Biochemist: The surface this antibody Fv covers combines acidic and hydrophobic helical patches, a strand and a glycine-rich loop. It belongs to the septum formation-related domain-containing protein of Clavibacter michiganensis.

The target is: MQGPAAAGVQAWDALLGGECIEPYATPWEEEFTVVDCGSEHHAQMVARVALPQTGDEFPGEDAVRDSADELCIADTVIDYAAARAYDDVQYQAAYPISQDEWMAGDRDVYCFVSRAGGGTFTGTIGVPQPPVVP

The starting design is: VH: EVQLQQSGAELVRPGALVKLSCKASGFSVRVNPIHWVKQRPEQGLEWIGWILAFFGETIYDPRFRGKASITADTSSNTAYLQLSSLTSEDAAVYYCATYYPPTKTPEFYWGQGTTLTVSA VL: DIQMTQSPSSLFASLGGKVTITCKASQDISNELAWFQHKPGKGPRLLIHYANRLRPGIPSRFSGSGSGRDYSFSISNLEPEDIATYYCLQLYSGYTFGGGTKLEIK

Folding the sequences together gives this model.
Amino acid sequence: MQGPAAAGVQAWDALLGGECIEPYATPWEEEFTVVDCGSEHHAQMVARVALPQTGDEFPGEDAVRDSADELCIADTVIDYAAARAYDDVQYQAAYPISQDEWMAGDRDVYCFVSRAGGGTFTGTIGVPQPPVVP
Amino acid sequence: EVQLQQSGAELVRPGALVKLSCKASGFSVRVNPIHWVKQRPEQGLEWIGWILAFFGETIYDPRFRGKASITADTSSNTAYLQLSSLTSEDAAVYYCATYYPPTKTPEFYWGQGTTLTVSA
Amino acid sequence: DIQMTQSPSSLFASLGGKVTITCKASQDISNELAWFQHKPGKGPRLLIHYANRLRPGIPSRFSGSGSGRDYSFSISNLEPEDIATYYCLQLYSGYTFGGGTKLEIK
């Protein structure tokens, strides 16, 4: 499916990449309110990317976090030219943190950008993402 | 576990240069900002600046431009604060800090502080 | 550069009471203001960001308000653990702490 998901309240796992989020506190919420990226927004979920680890055994939080860090800061995910309009862009991510989530089939990283100082964006910070395949 | 371990106390002479370190564990300084804050007992807290290593940006409060230089070494997961042309005004406790969100409740994590004394 | 004027510099209050601390910015900072609690021997604790957004896990007896240049922070139903120094921090352009407010409770 091609993102961004429709404006309005969306479940965390309905996000596809490109969604502008208002309000925003943490990537770990169960639901997010998607808004038009032309409006002021505190965050953008810039990419939903598959983790490289396979198999039934949860790789551990450290391994998954390290993968998420690498995947989410790639120049295929963050438009660094757009991001340089702001001097405090930061990244945060949500990903599986337990064997139960891993066994349930959670294999994706949800990459978010926000401003460390608490300000807003206008416009997009993320690179357009390919469709998410179920 | 998130921790910030700062280098030990420094005693330096006026006009000298000092480099303070802040080693992180439990997260990467490459992708998480490191802040530096100065505390003097009667002057309270002063934000010095921060570094976003992956973004290639270092931001300073104007009062610390030319005084402070913040760098990071991602291979050792360590941030540094360099202070130049030291005077008695620079004698303080210096903290490093990071905002590293836990799964539900993001927190600021602080180093233990480094005391800088400038002798006459 | 943005200056922050925090008032008062110290105050005394009674348990169960309410206090209000103010910060005035030298220019409009568009609600990009945070409030911190600082206790001796601990790092500062973020209470409120974006002027009035209470951080998760912070008791609702803490609150913030204001806009433009003028911001307020209040603690109601004061408890002994609220003895601390409180700081505002503007995040609009660089970072500037207010001068701090020492809170004493009798």

Structural biologist: Structures and binding effects alike come from assessing modelled interfaces, not from measurement. H: and L: mark the binder's heavy and light chains, each numbered sequentially; target residues have no prefix.

Biochemist: H:Ser28 in CDR-H1 only grazes Asp69. Explain what H:Ser28 to Arg does to binding.

Structural biologist: It enhances predicted binding and becomes the current lead. Arginine lies against Asp69 and forms salt bridges with it and Glu70, so complementing this acidic helix probably explains the gain.

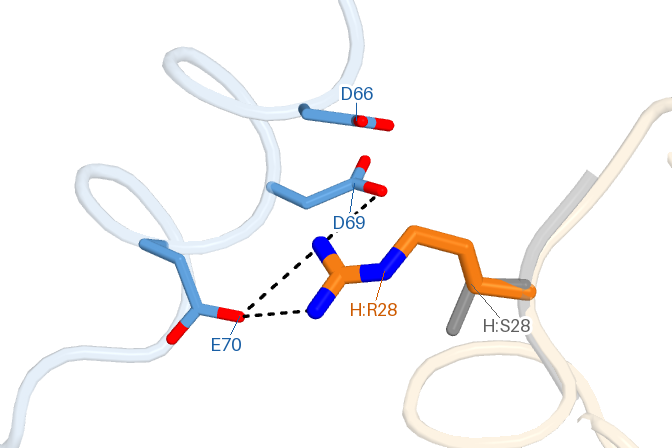
H:Ser28 to Arg beside Asp66, Asp69 and Glu70, with the old side chain gray, the new one orange and target residues blue. The close-ups each come from a single predicted structure, whose polar contacts are dashed; the description keeps to bonds found in a majority of the models.

Biochemist: H:Tyr99 in CDR-H3 rests on Ala116. How's binding affected by H:Tyr99 to Gln?

Structural biologist: Negatively, in the prediction. Glutamine hardly reaches Ala116, and H:Pro101 loses contact with Gln92. Looser packing is the likely cost.

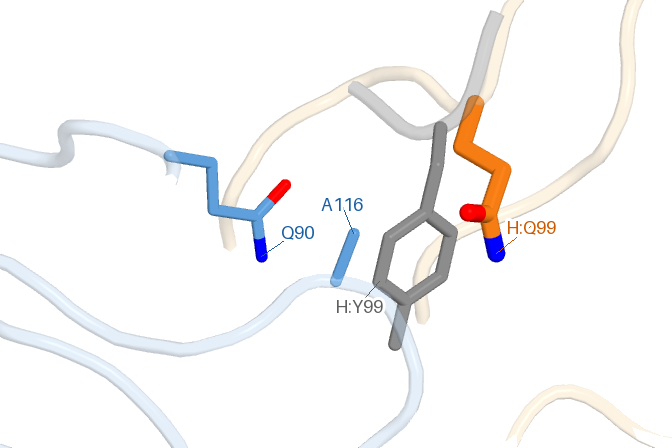
H:Tyr99 to Gln, with Gln90 and Ala116.

Biochemist: L:Glu32 in CDR-L1 sits against Gly118 and Gly119. Tell me whether L:Glu32 to His gains or loses affinity.

Structural biologist: It loses predicted affinity. Histidine adds hydrogen bonds to His42 and the Gly118 backbone, so the local contacts don't explain this. CDR-H3's lost contacts with Gln92 and Thr26 may contribute.

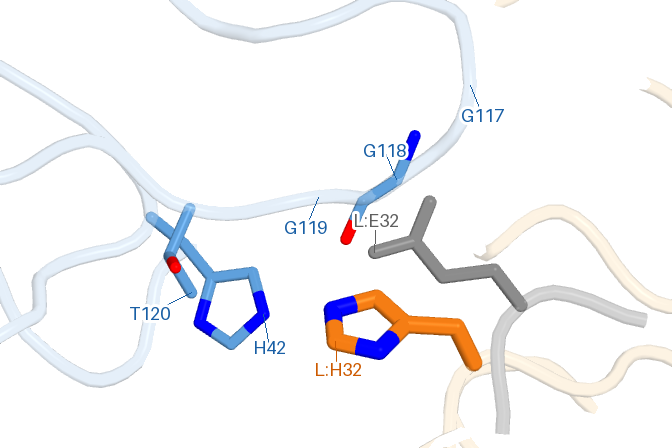
L:Glu32 to His, with His42, Gly118 and Gly119.

Biochemist: H:Phe55 in CDR-H2 nestles against Tyr80, Ala83 and Val89, while its backbone hydrogen-bonds to Arg84. H:Phe55 to Leu: keep or toss?

Structural biologist: Either. Predicted binding is about the same, so the current lead stays. Leucine loses Val89 but holds the other three contacts, suggesting that an aromatic ring is dispensable.

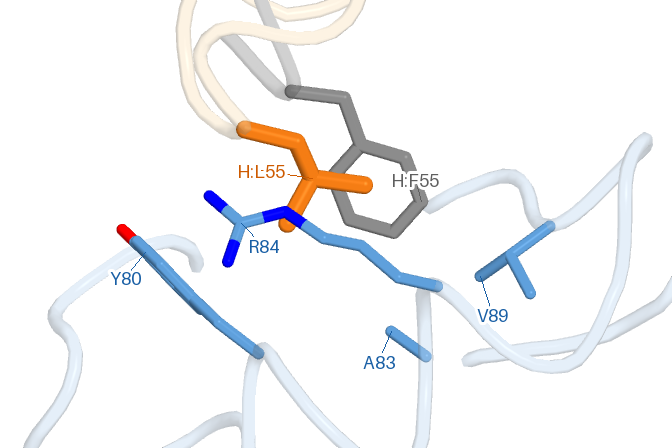
H:Phe55 to Leu, with Tyr80, Ala83, Arg84 and Val89.

Biochemist: On that same patch, would ordering H:Phe55 to Met give me a better binder?

Structural biologist: No, an equivalent one is predicted, so phenylalanine stays. Methionine also covers Tyr80 and Ala83, and its flexible hydrophobic chain seems an adequate substitute.

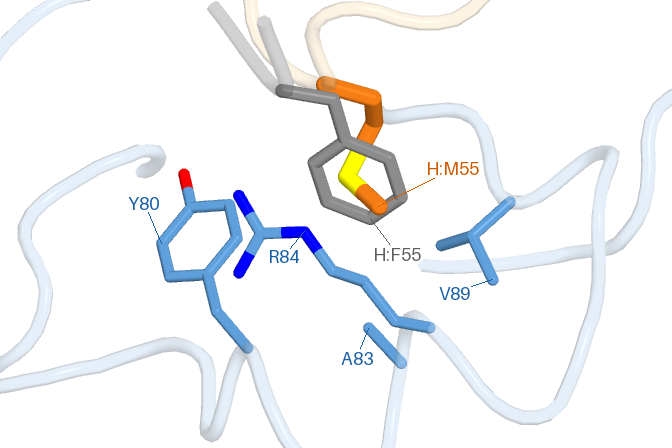
H:Phe55 to Met, with Tyr80, Ala83, Arg84 and Val89.

Biochemist: L:Asn52 in CDR-L2 has no stable target contact. What does L:Asn52 to Asp do to binding?

Structural biologist: It leaves computed binding essentially unchanged and isn't adopted. The binder shifts and L:Ser93 gains a backbone hydrogen bond with Gly117, but the aspartate itself stays unengaged, which may be why it matters little.

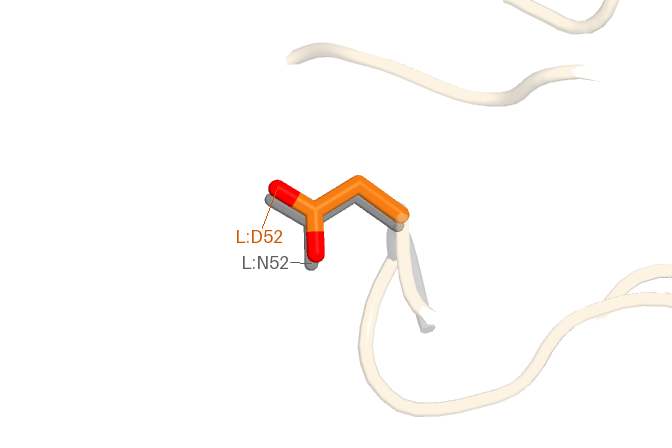
L:Asn52 to Asp, with the old binder laid onto the new pose and no target residue close enough to draw.

Biochemist: Back to H:Phe55, against Tyr80, Ala83 and Val89. How's binding affected by H:Phe55 to Val?

Structural biologist: Very negatively, by prediction. Of those partners, valine keeps only Tyr80. Though hydrophobic, it is probably too short to span the patch.

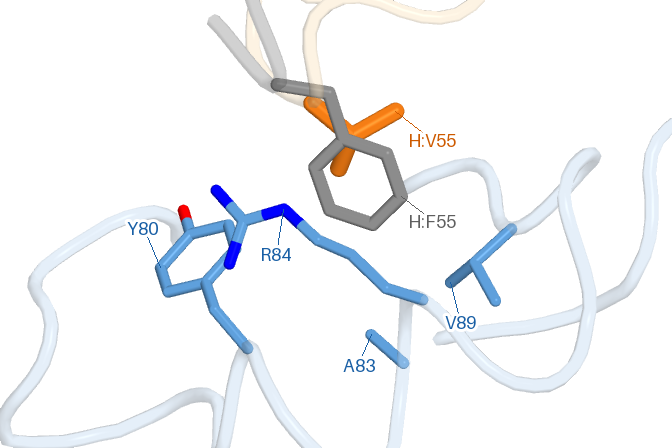
H:Phe55 to Val, with Tyr80, Ala83, Arg84 and Val89.

Biochemist: Does H:Phe55 to His, replacing the same ring, gain or lose affinity?

Structural biologist: It loses a great deal of predicted affinity. The variant can't be placed reliably, so there are no contacts to interpret. A polar ring may be a poor match for this hydrophobic patch.

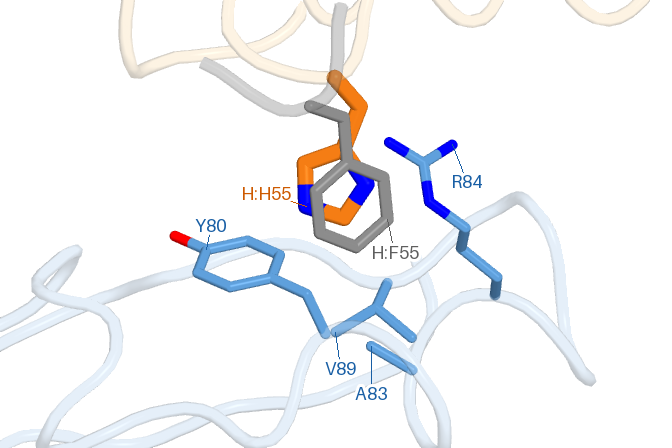
H:Phe55 to His, with Tyr80, Ala83, Arg84 and Val89.

Biochemist: The next trial combines H:Pro33 to Leu, H:Leu52 to Asn, H:Phe55 to Met and H:Tyr99 to Gln. Beforehand, H:Pro33 in CDR-H1 has no stable contact, H:Leu52 in CDR-H2 brushes Val89, H:Phe55 covers its patch and H:Tyr99 rests on Ala116. Keep or toss?

Structural biologist: Keep; predicted binding improves, and all four enter the current lead. H:Asn52 and H:Gln99 hydrogen-bond to the backbones of Val89 and Ala116, respectively. H:Leu33 grazes Val89 and Gln90, while H:Met55 lies against Tyr80, Ala83 and Arg84. Elsewhere, H:Pro102 settles onto Gln90 and Gln92.

The two amides plausibly help by satisfying exposed target backbone, but no single mutation can take the credit. Alone, H:Met55 is neutral and H:Gln99 unfavorable, so context seems to matter.

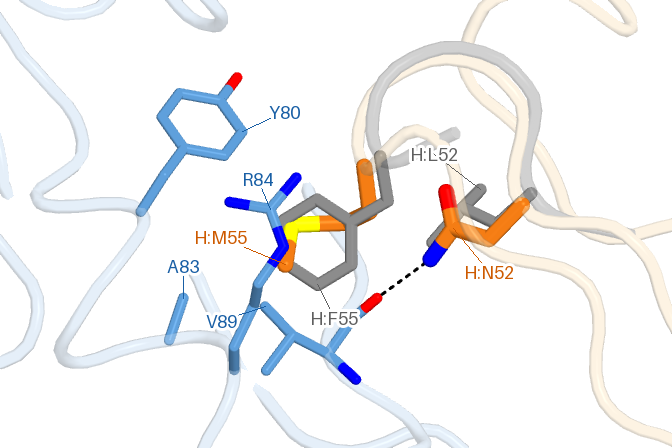
H:Phe55 to Met and H:Leu52 to Asn, with Tyr80, Ala83, Arg84 and Val89.

Biochemist: L:Glu32 now touches Gly118 and Gly119, hydrogen-bonds to the Gly119 backbone and lies near Asp88. Would ordering L:Glu32 to Gln give me a better binder?

Structural biologist: Yes, a far better one is predicted, and it becomes the current lead. Glutamine keeps Gly118 and hydrogen-bonds to the Gly117 backbone. It probably relieves repulsion from Asp88 while fitting the loop. Losing the charge can't be the whole explanation, since histidine removes it too.

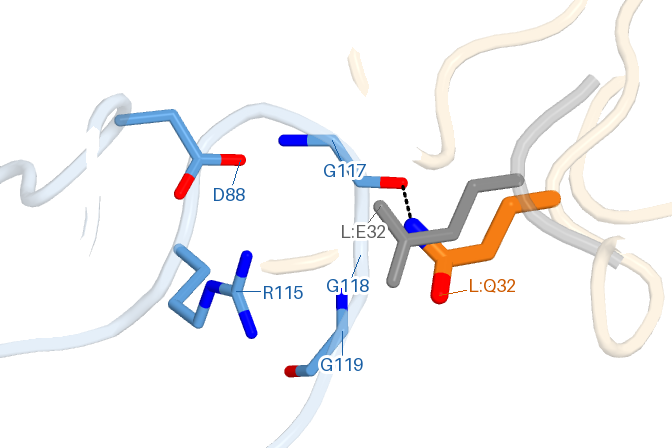
L:Glu32 to Gln, with Asp88, Gly117, Gly118 and Gly119.

Biochemist: L:Tyr95 in CDR-L3 only skims Ala116 and Gly117. Explain what L:Tyr95 to Met does.

Structural biologist: It greatly impairs modelled binding. Methionine makes no lasting target contact. Losing such light contacts hardly explains the size of the drop; perhaps the ring also supports the neighboring binder loops.

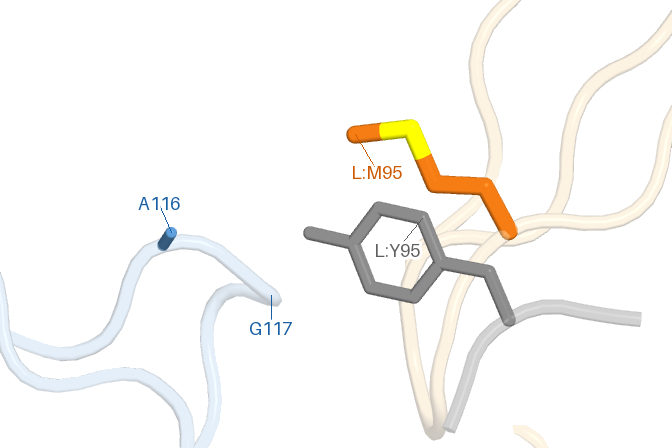
L:Tyr95 to Met, with Ala116 and Gly117.

Biochemist: H:Arg30 touches Ile73 and forms a salt bridge with Glu70, H:Asn52 bonds to the Val89 backbone, H:Glu57 brushes Arg84, Tyr86 and Asp87, and H:Pro102 rests on Gln90 and Gln92. How's binding affected by combining H:Arg30 to Asp, H:Asn52 to Gly, H:Glu57 to Ile and H:Pro102 to Trp?

Structural biologist: Very negatively, in the prediction. The binder shifts, with H:Ile57 against Asp87 and H:Trp102 against the target's Tyr91, Ala93 and Tyr95. H:Asp30 and H:Gly52 hold nothing steadily. The new packing apparently can't repay the lost salt bridge and hydrogen bond, though the four effects can't be separated.

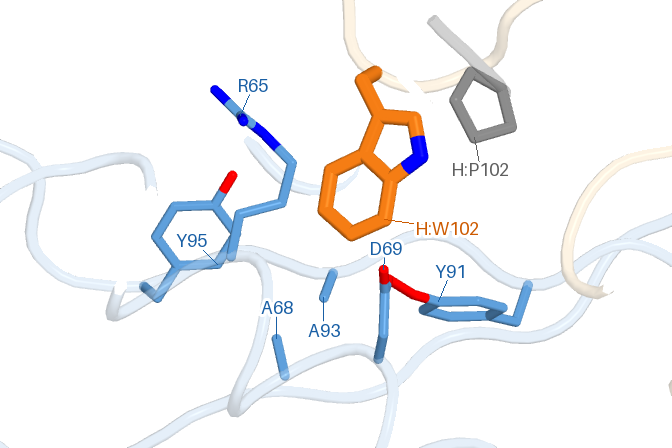
H:Pro102 to Trp near the target's Tyr91, Ala93 and Tyr95, with the old binder laid onto the new pose.

Biochemist: L:Gln32 bonds to the Gly117 backbone and touches Gly118. Tell me whether L:Gln32 to His gains or loses affinity.

Structural biologist: It loses predicted affinity heavily. Histidine still touches Gly118 but bonds to that residue's backbone instead, and H:Gln99 loses its bond to Ala116. Where the hydrogen bond lands seems to matter.

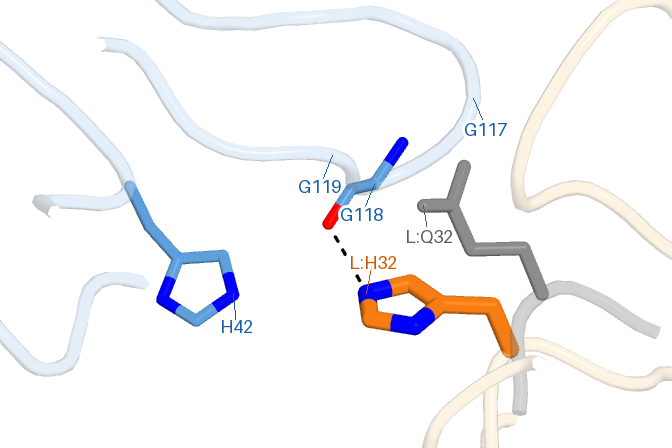
L:Gln32 to His, with His42, Gly117, Gly118 and Gly119.

Biochemist: And L:Gln32 to Gly, facing those same glycines: keep or toss?

Structural biologist: Toss; computed binding worsens sharply. Glycine makes no stable contact, supporting the idea that this position needs a side chain that reaches the loop.

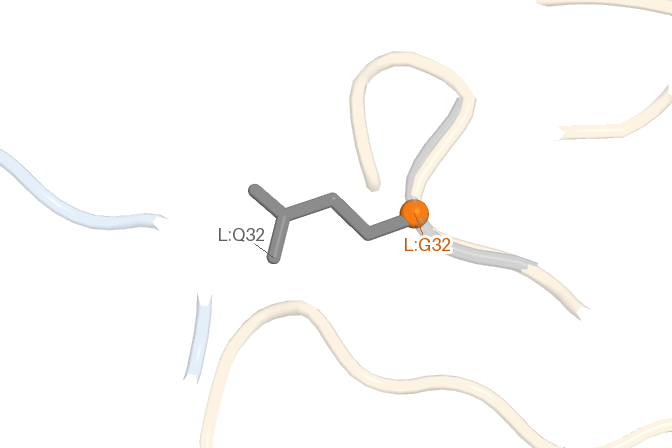
L:Gln32 to Gly, with the old binder laid onto the new pose and no target residue close enough to draw.

Biochemist: H:Met55 covers Tyr80, Ala83 and Arg84, H:Gln99 bonds to Ala116, H:Pro102 meets Gln90 and Gln92, and L:Tyr50 grazes His42 and Gly118. Would ordering H:Met55 to Asp, H:Gln99 to Met, H:Pro102 to Leu and L:Tyr50 to His together give me a better binder?

Structural biologist: No, a far worse one is predicted, with no reliable placement on the target. A charge on the hydrophobic patch and the loss of the H:Gln99 amide are plausible causes, but neither is isolated.

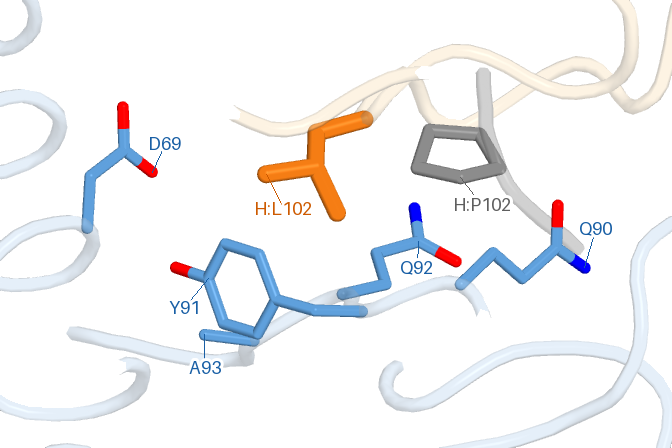
H:Pro102 to Leu near Gln90, Tyr91 and Gln92, with the variant laid onto the earlier design's pose.

Biochemist: Which design comes out best overall?

Structural biologist: The one carrying H:Ser28 to Arg, H:Pro33 to Leu, H:Leu52 to Asn, H:Phe55 to Met, H:Tyr99 to Gln and L:Glu32 to Gln. It has a confidently modelled interface and is predicted to bind far better than the start.

Its sequence is: VH: EVQLQQSGAELVRPGALVKLSCKASGFRVRVNLIHWVKQRPEQGLEWIGWINAFMGETIYDPRFRGKASITADTSSNTAYLQLSSLTSEDAAVYYCATQYPPTKTPEFYWGQGTTLTVSA VL: DIQMTQSPSSLFASLGGKVTITCKASQDISNQLAWFQHKPGKGPRLLIHYANRLRPGIPSRFSGSGSGRDYSFSISNLEPEDIATYYCLQLYSGYTFGGGTKLEIK

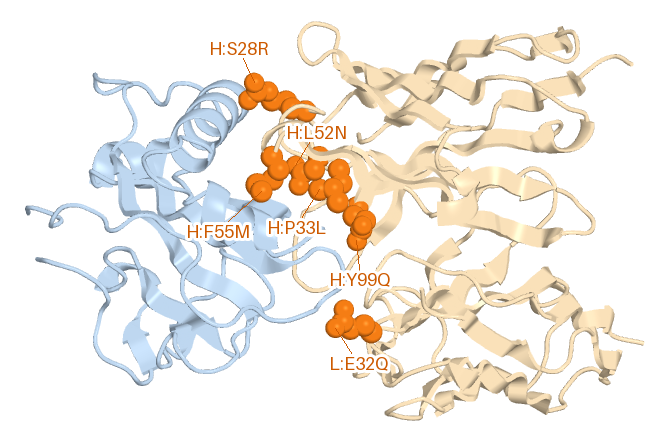
The whole final complex, with the target pale blue, the binder pale orange and side chains that differ from the start as orange spheres.

Biochemist: So what does this target want from a binder?

Structural biologist: The predictions favor positive charge facing Asp69 and Glu70, supplied by H:Arg28 and H:Arg30. They favor hydrophobic cover over Ile73, Tyr80, Ala83 and Tyr91 from H:Val31, H:Phe54 and H:Met55. At that last position, phenylalanine, leucine and methionine fare alike, while short valine and polar histidine fare badly.

They also favor neutral amides that reach target backbone: most clearly L:Gln32 to Gly117 and, as part of a combination, H:Asn52 to Val89 and H:Gln99 to Ala116. They argue for retaining L:Tyr95, and against introducing H:Gln99 alone or putting glutamate, histidine or glycine in place of L:Gln32.